Researcher: The target is small ribosomal subunit protein uS11 from Pseudomonadota.

Target sequence: MAVVKKRRNVVVGEVHIYATYNNVIVTIADQQGHVLVTTSAGACNFKGSKKATPYAAQETVARAVKAVVERNGMRTVSVCISGPGAGREAAIRAVQTCNLNVTSIRDTTKLPHNGCKLPKRRRV

Starting binder: PPPDDNMDEPRNRENIEIVKRYHRKEFGLRYTDEEAFVLLKGFFEDPEMRARFEKMREIILSQ

Predicted starting complex, target first:
Amino acid sequence: MAVVKKRRNVVVGEVHIYATYNNVIVTIADQQGHVLVTTSAGACNFKGSKKATPYAAQETVARAVKAVVERNGMRTVSVCISGPGAGREAAIRAVQTCNLNVTSIRDTTKLPHNGCKLPKRRRV
Amino acid sequence: PPPDDNMDEPRNRENIEIVKRYHRKEFGLRYTDEEAFVLLKGFFEDPEMRARFEKMREIILSQ
Repeated sequence: MAVVKKRRNVVVGEVHIYATYNNVIVTIADQQGHVLVTTSAGACNFKGSKKATPYAAQETVARAVKAVVERNGMRTVSVCISGPGAGREAAIRAVQTCNLNVTSIRDTTKLPHNGCKLPKRRRV
Repeated sequence: PPPDDNMDEPRNRENIEIVKRYHRKEFGLRYTDEEAFVLLKGFFEDPEMRARFEKMREIILSQ
């Protein structure tokens, strides 16, 4: 029986999901960026054939959400998702089925770092 | 090559710092070393996640 350390109430947080066809990684943090939980499909013993299935995505998200709901009282999240459609869709659905109020969902798969400005740092 | 379980191995320490710096810069996320190591191991669990880590590594090291 571990001694329970002080657990902050964190009612509003952020869910960050990396999804591919082969894996899912879920991080949940508070609004200040302090990470509360990080879980992956591999940590849930989904390997090889099953990591990016809708089931694996749902289980990984549910485990992470359950932890922050029970430990921190989280109720409201914004979601940042990176990854291709099949794993991404399953992860979004999984977040929405976990008793949380989702305020926004953003796709962070790719951000252009090529500015529209002419000054490029590339040297030949 | 996948990271071994020794978090203090110098290659793992370097990669942990890369993960921490990238996520702080891009998302304002503050991982501990232990949490970043969990994330790092997750990225090495398949080729697509590993490719994302390598992109992160290149971005951070170019600064």

Modeller: All structures and effects on binding here are computed predictions, not laboratory measurements.

Researcher: What happens with Y31R in the binder?

Modeller: It ranks far worse. The loop tyrosine hydrogen-bonds to target T27 and lies against T27 and V35. With arginine, the binder cannot be placed reliably, perhaps because a charge suits that partly nonpolar spot poorly. The starting design remains our template, the best so far, on which each variant is built.

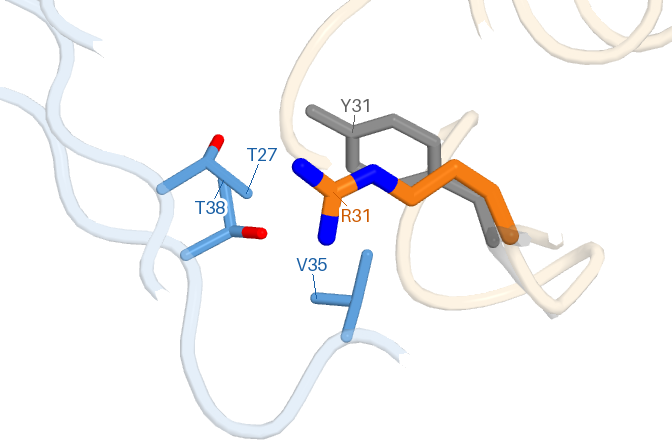
Y31R overlaid on the template's pose near target T27, V35 and T38, with the old side chain gray, the new one orange and target residues blue. These views use one predicted model apiece and draw its polar contacts as dashes; only those that persist from model to model count as bonds in the text.

Researcher: And E35Q, in the second helix?

Modeller: That is expected to be a stronger binder, and it becomes the template. Glutamine keeps glutamate's contact with target V35 and adds a hydrogen bond to its backbone. The amide can donate a hydrogen where the carboxylate cannot, which probably explains the gain.

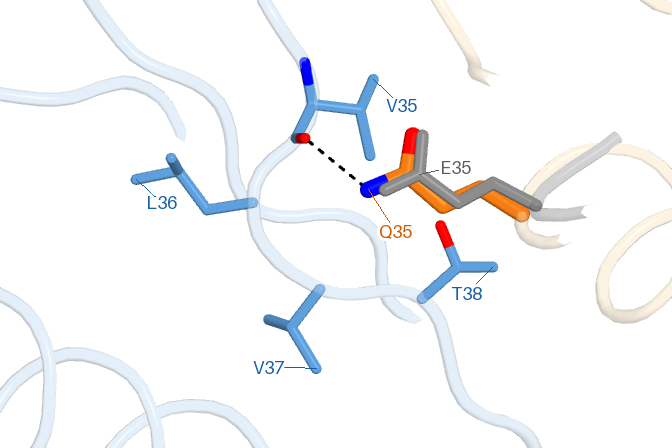
E35Q beside target V35, L36, V37 and T38.

Researcher: What about E48V, in the third helix?

Modeller: The ranking is essentially unchanged. Either side chain rests against target T20, so the charge seems dispensable. The template keeps E48.

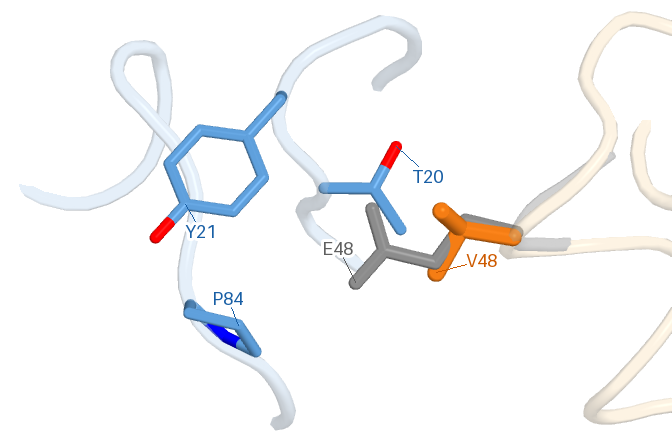
E48V near target T20, Y21 and P84.

Researcher: How does Q35F + R52N fare?

Modeller: Far worse in the ranking, with no dependable binding arrangement. In the template, Q35 hydrogen-bonds to target V35's backbone, and R52 to target S82 and A19's backbone. Phenylalanine cannot make such a side-chain bond and asparagine may be too short, but either could be responsible.

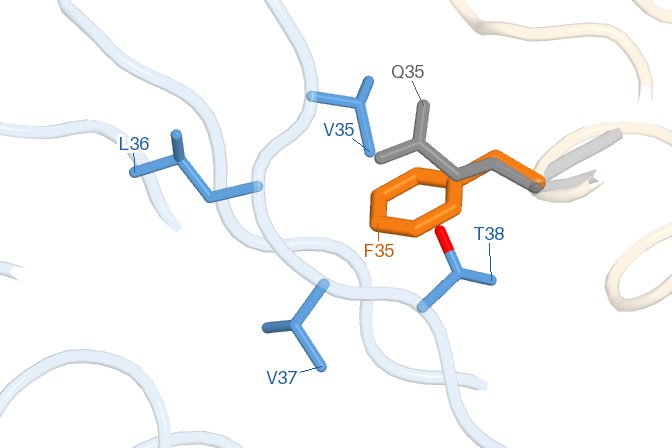
Q35F overlaid on the template's pose near target V35 through T38.

Researcher: And R52Y + K55Q?

Modeller: This variant ranks better and is the new template. Y52 lies against target Y18, T20 and S82, and hydrogen-bonds to the backbone of A19, S82 and G83, adding a broad ring surface where arginine offered polar bonds. Q55 keeps lysine's contact with target P112 and also reaches K110. Both replacements remove positive charge near that target lysine, and either may help.

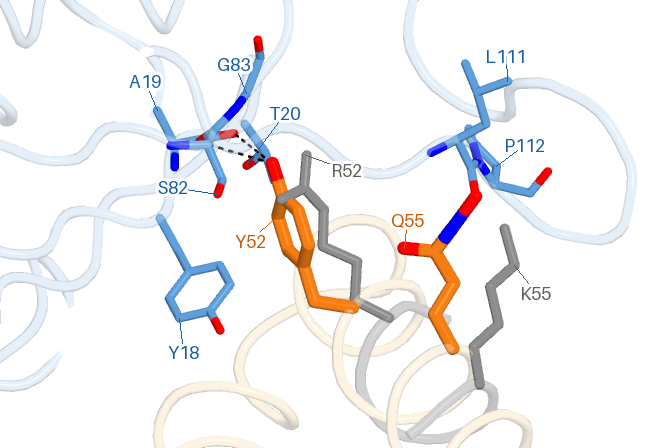
R52Y + K55Q with target Y18, T20, S82, G83 and P112.

Researcher: What does H23W + G42N do?

Modeller: It is expected to be a much weaker binder. In the first helix, tryptophan still touches target Y18 but loses histidine's hydrogen bond to it. N42, in the second helix, bonds to target S40, yet binder F43 loses Y18 and binder E45 loses its bond to target N23. Added bulk at either site may disturb the fit.

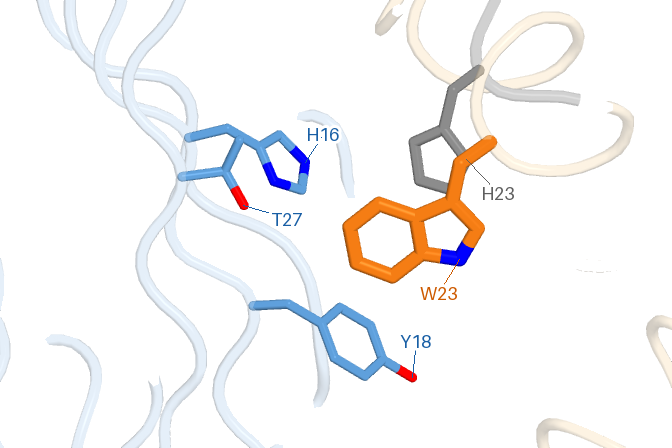
H23W near target H16, Y18 and T27.

Researcher: How about Y31V + Y52F?

Modeller: The pair ranks better and is carried forward as the template. V31 keeps the contact with target V35 while giving up T27. F52 lies against target Y18, T20, S82 and G83 without tyrosine's hydrogen bonds, and binder E26 gains contact with target K110. Both hydroxyls appear dispensable, though neither replacement can be credited alone.

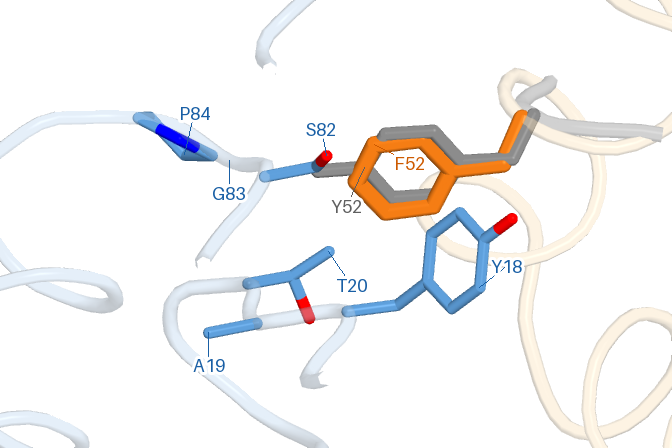
Y52F with target Y18, T20, S82 and G83.

Researcher: What comes of G42A?

Modeller: It ranks level with the template, which keeps glycine. That glycine only grazes target N23, I25 and S40, whereas alanine sits against I25. There seems to be room for a methyl group, but no clear reward.

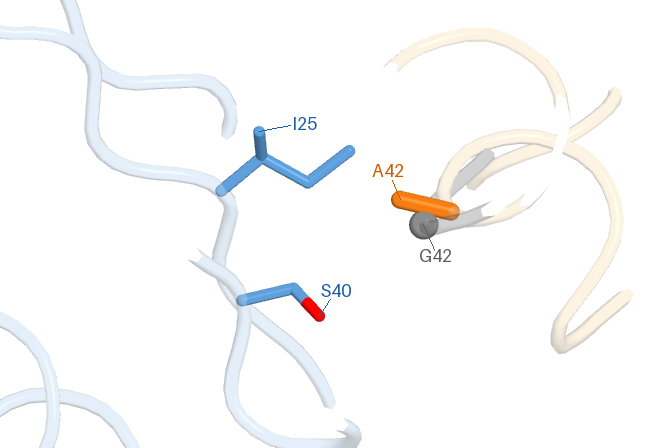
G42A beside target I25 and S40.

Researcher: And Q35Y + G42M?

Modeller: A much weaker binder is expected. Y35 touches target T27, A29 and V35 but loses the backbone hydrogen bond, while M42 meets target I25 and T38. The binder shifts, and its E26 loses a salt bridge to target K110. The larger side chains may gain local contacts at the expense of the overall fit.

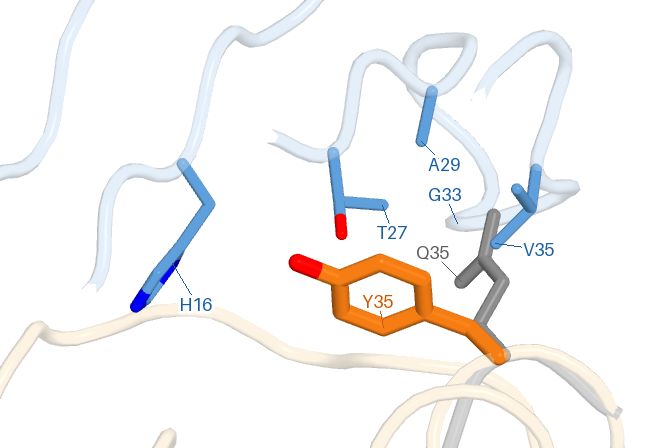
Q35Y near target T27, A29 and V35, with the old binder overlaid on the new pose.

Researcher: What about L29M + Q35R?

Modeller: That ranks far worse. In the binder's loop, methionine keeps leucine's contact with target H16 but trades G33 for T27. R35 still touches target V35, but loses the backbone bond and sits close to target R7. Repulsion between the arginines is a plausible cause, though M29 may contribute.

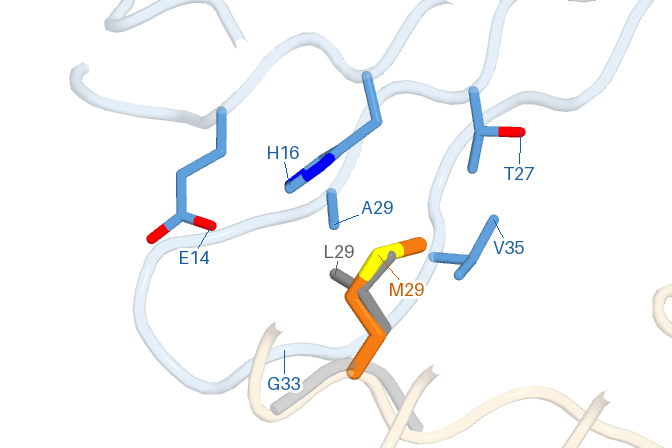
L29M near target H16, T27 and G33.

Researcher: What is the effect of F52E?

Modeller: The ranking is much worse. Phenylalanine covers target Y18, T20, S82 and G83, whereas glutamate only brushes S82, G83 and P84. As this is a lone replacement, it suggests that the patch favors a ring over a short, charged side chain.

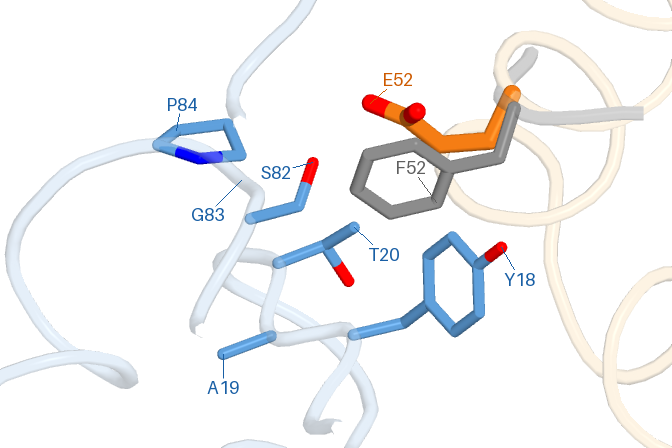
F52E near target Y18, T20, S82, G83 and P84.

Researcher: And R30S + F52Q?

Modeller: It is expected to be a weaker binder. S30 preserves the loop's backbone hydrogen bond with target G33 but loses arginine's packing against G33 and H34. Q52 bonds to target A19's backbone in place of the ring's broad contact. Either loss of packing could account for the decline.

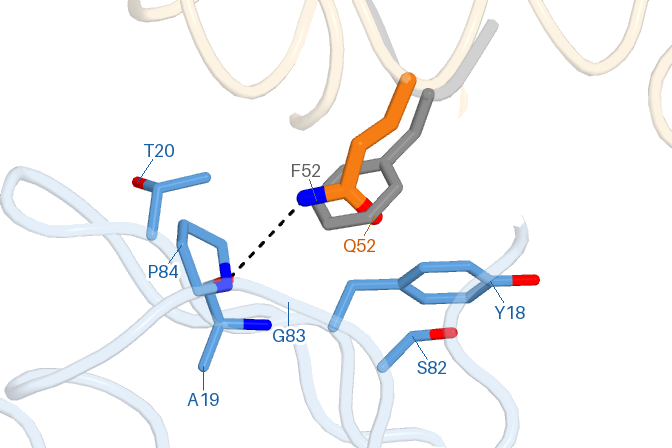
F52Q near target Y18, A19, T20 and S82.

Researcher: How does M49V fare?

Modeller: It ranks far worse, and the prediction settles on no reliable complex. From the third helix, methionine nestles among target Y18, A19, T20, N23, V24 and I25. Short, branched valine probably cannot fill that space, and it is also less suited to a helix.

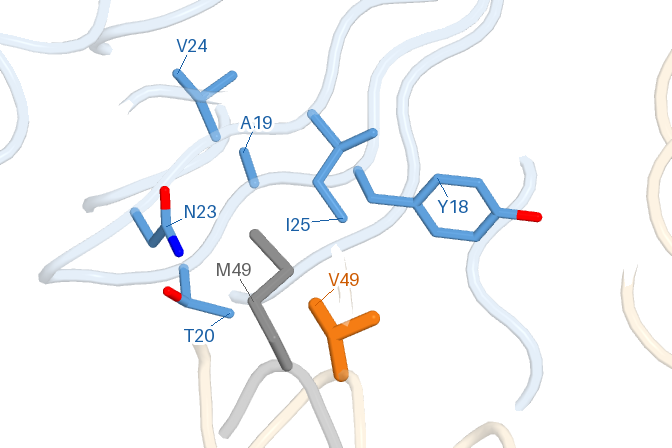
M49V overlaid on the template's pose among target Y18, A19, T20, N23, V24 and I25.

Researcher: What about E26V, in the first helix?

Modeller: Expect a weaker binder from that one. Glutamate forms a salt bridge with target K110, while valine makes no lasting contact. Binder Q55 also loses its hold on K110, so the charge pair may steady that target loop.

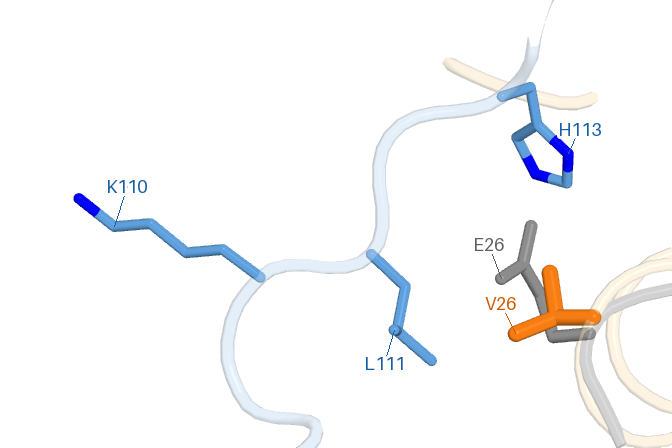
E26V near target K110, L111 and H113.

Researcher: And F52E + Q55K?

Modeller: This ranks far worse. E52 leaves the patch around target Y18 and only skims K110. K55 touches K110 but lacks glutamine's bond to its backbone. F52E is already very costly alone, so the lysine's own effect is unclear.

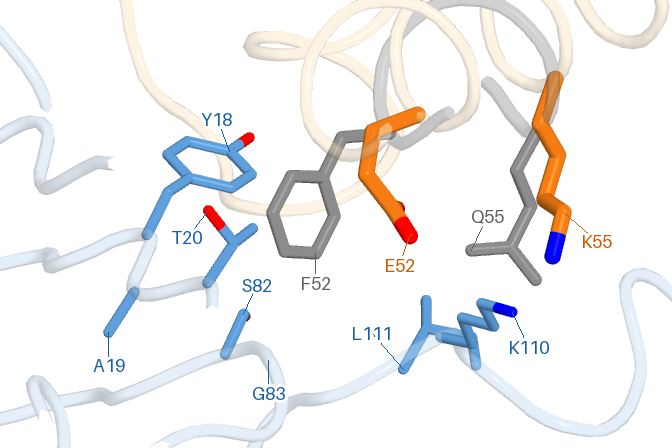
F52E + Q55K near target Y18, T20, S82 and K110.

Researcher: What happens with Q35Y + V38Q?

Modeller: The variant is expected to be a far weaker binder. Y35 touches target V35 and T38 without glutamine's backbone bond. A turn along the helix, Q38 loses valine's contact with target T38, and binder E26 loses packing against target K110. The cost cannot be divided between the replacements.

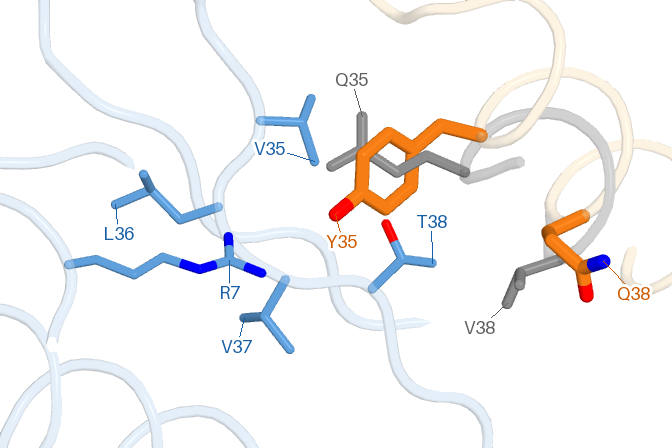
Q35Y + V38Q near target R7, V35 and T38.

Researcher: How about V31P + E45D?

Modeller: Its rank is about the same, so the template stays. Proline touches target V35 as valine does. At the end of the second helix, aspartate keeps the hydrogen bond to target N23, loses those to target S40 and G42, and gains a salt bridge with target K51. These changes may offset each other.

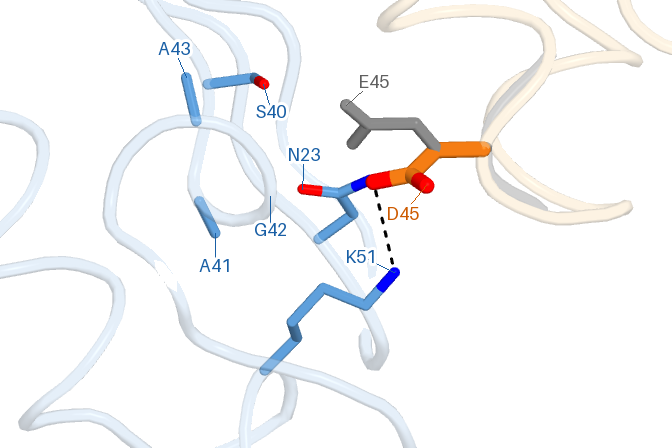
E45D near target N23, S40, G42 and K51.

Researcher: And E26I?

Modeller: It ranks worse. Like valine, isoleucine loses the salt bridge to target K110, and binder Q55 again lets go of that residue. Extra nonpolar bulk apparently cannot stand in for the charge.

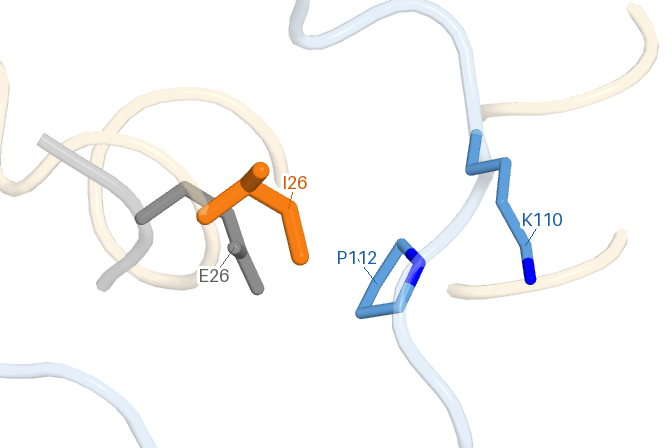
E26I near target K110 and P112.

Researcher: What does Q35Y + G42L do?

Modeller: It ranks far worse, with no trustworthy placement of the binder. Tyrosine replaces the amide bonded to target V35, and leucine adds bulk where glycine lies beside target I25 and S40. Crowding is plausible, but there are no reliable contacts to confirm it.

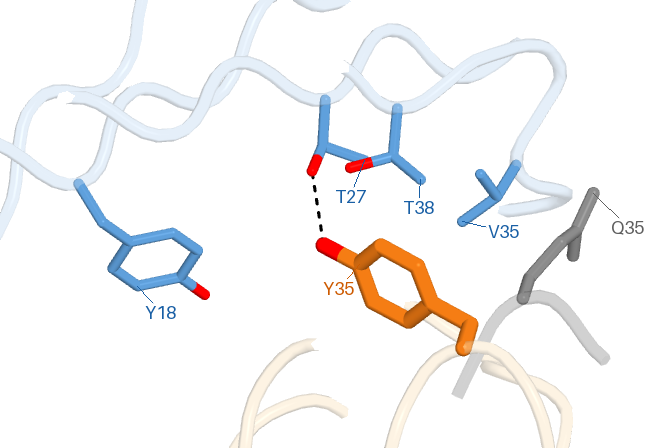
Q35Y near target Y18, T27, V35 and T38.

Researcher: Which design comes out best overall?

Modeller: The template carrying Y31V + E35Q + R52F + K55Q. It ranks far better than the start, and its interface is predicted with confidence.

Final binder: PPPDDNMDEPRNRENIEIVKRYHRKEFGLRVTDEQAFVLLKGFFEDPEMRAFFEQMREIILSQ

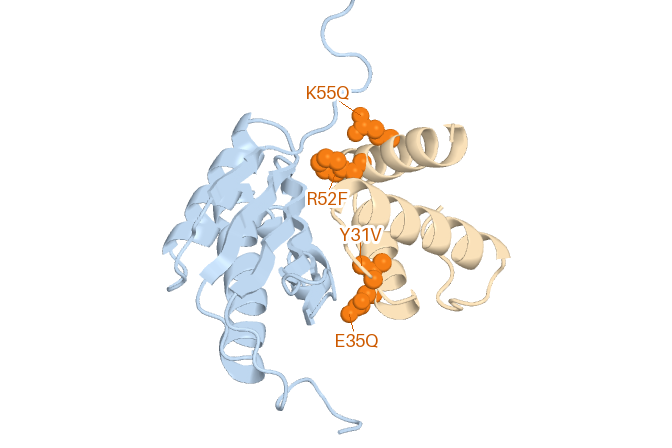
The final complex, with the target pale blue, the binder pale orange and side chains that differ from the start as orange spheres.

Researcher: What does this target want from a binder?

Modeller: The predictions favor nonpolar coverage around target Y18, T20 and I25, through a long, flexible methionine at binder position 49 and an aromatic ring at 52. Binder H23, F43 and M56 also meet Y18, while F27 and L29 lie against target H16, although none of these is varied alone.

Around that core, they favor glutamine at binder position 35 to bond with target V35's backbone, and glutamate at 26 to pair with target K110, accompanied by glutamine at 55. Valine or proline suits binder position 31, glycine or alanine suits 42, and an acidic residue at 45 reaches target N23. Position 48 tolerates valine.

They disfavor arginine at binder position 31, valine at 49, glutamate at 52 and nonpolar replacements at 26. Variants with an aromatic residue or arginine at 35, or anything larger than alanine at 42, also rank far worse, though always alongside another replacement.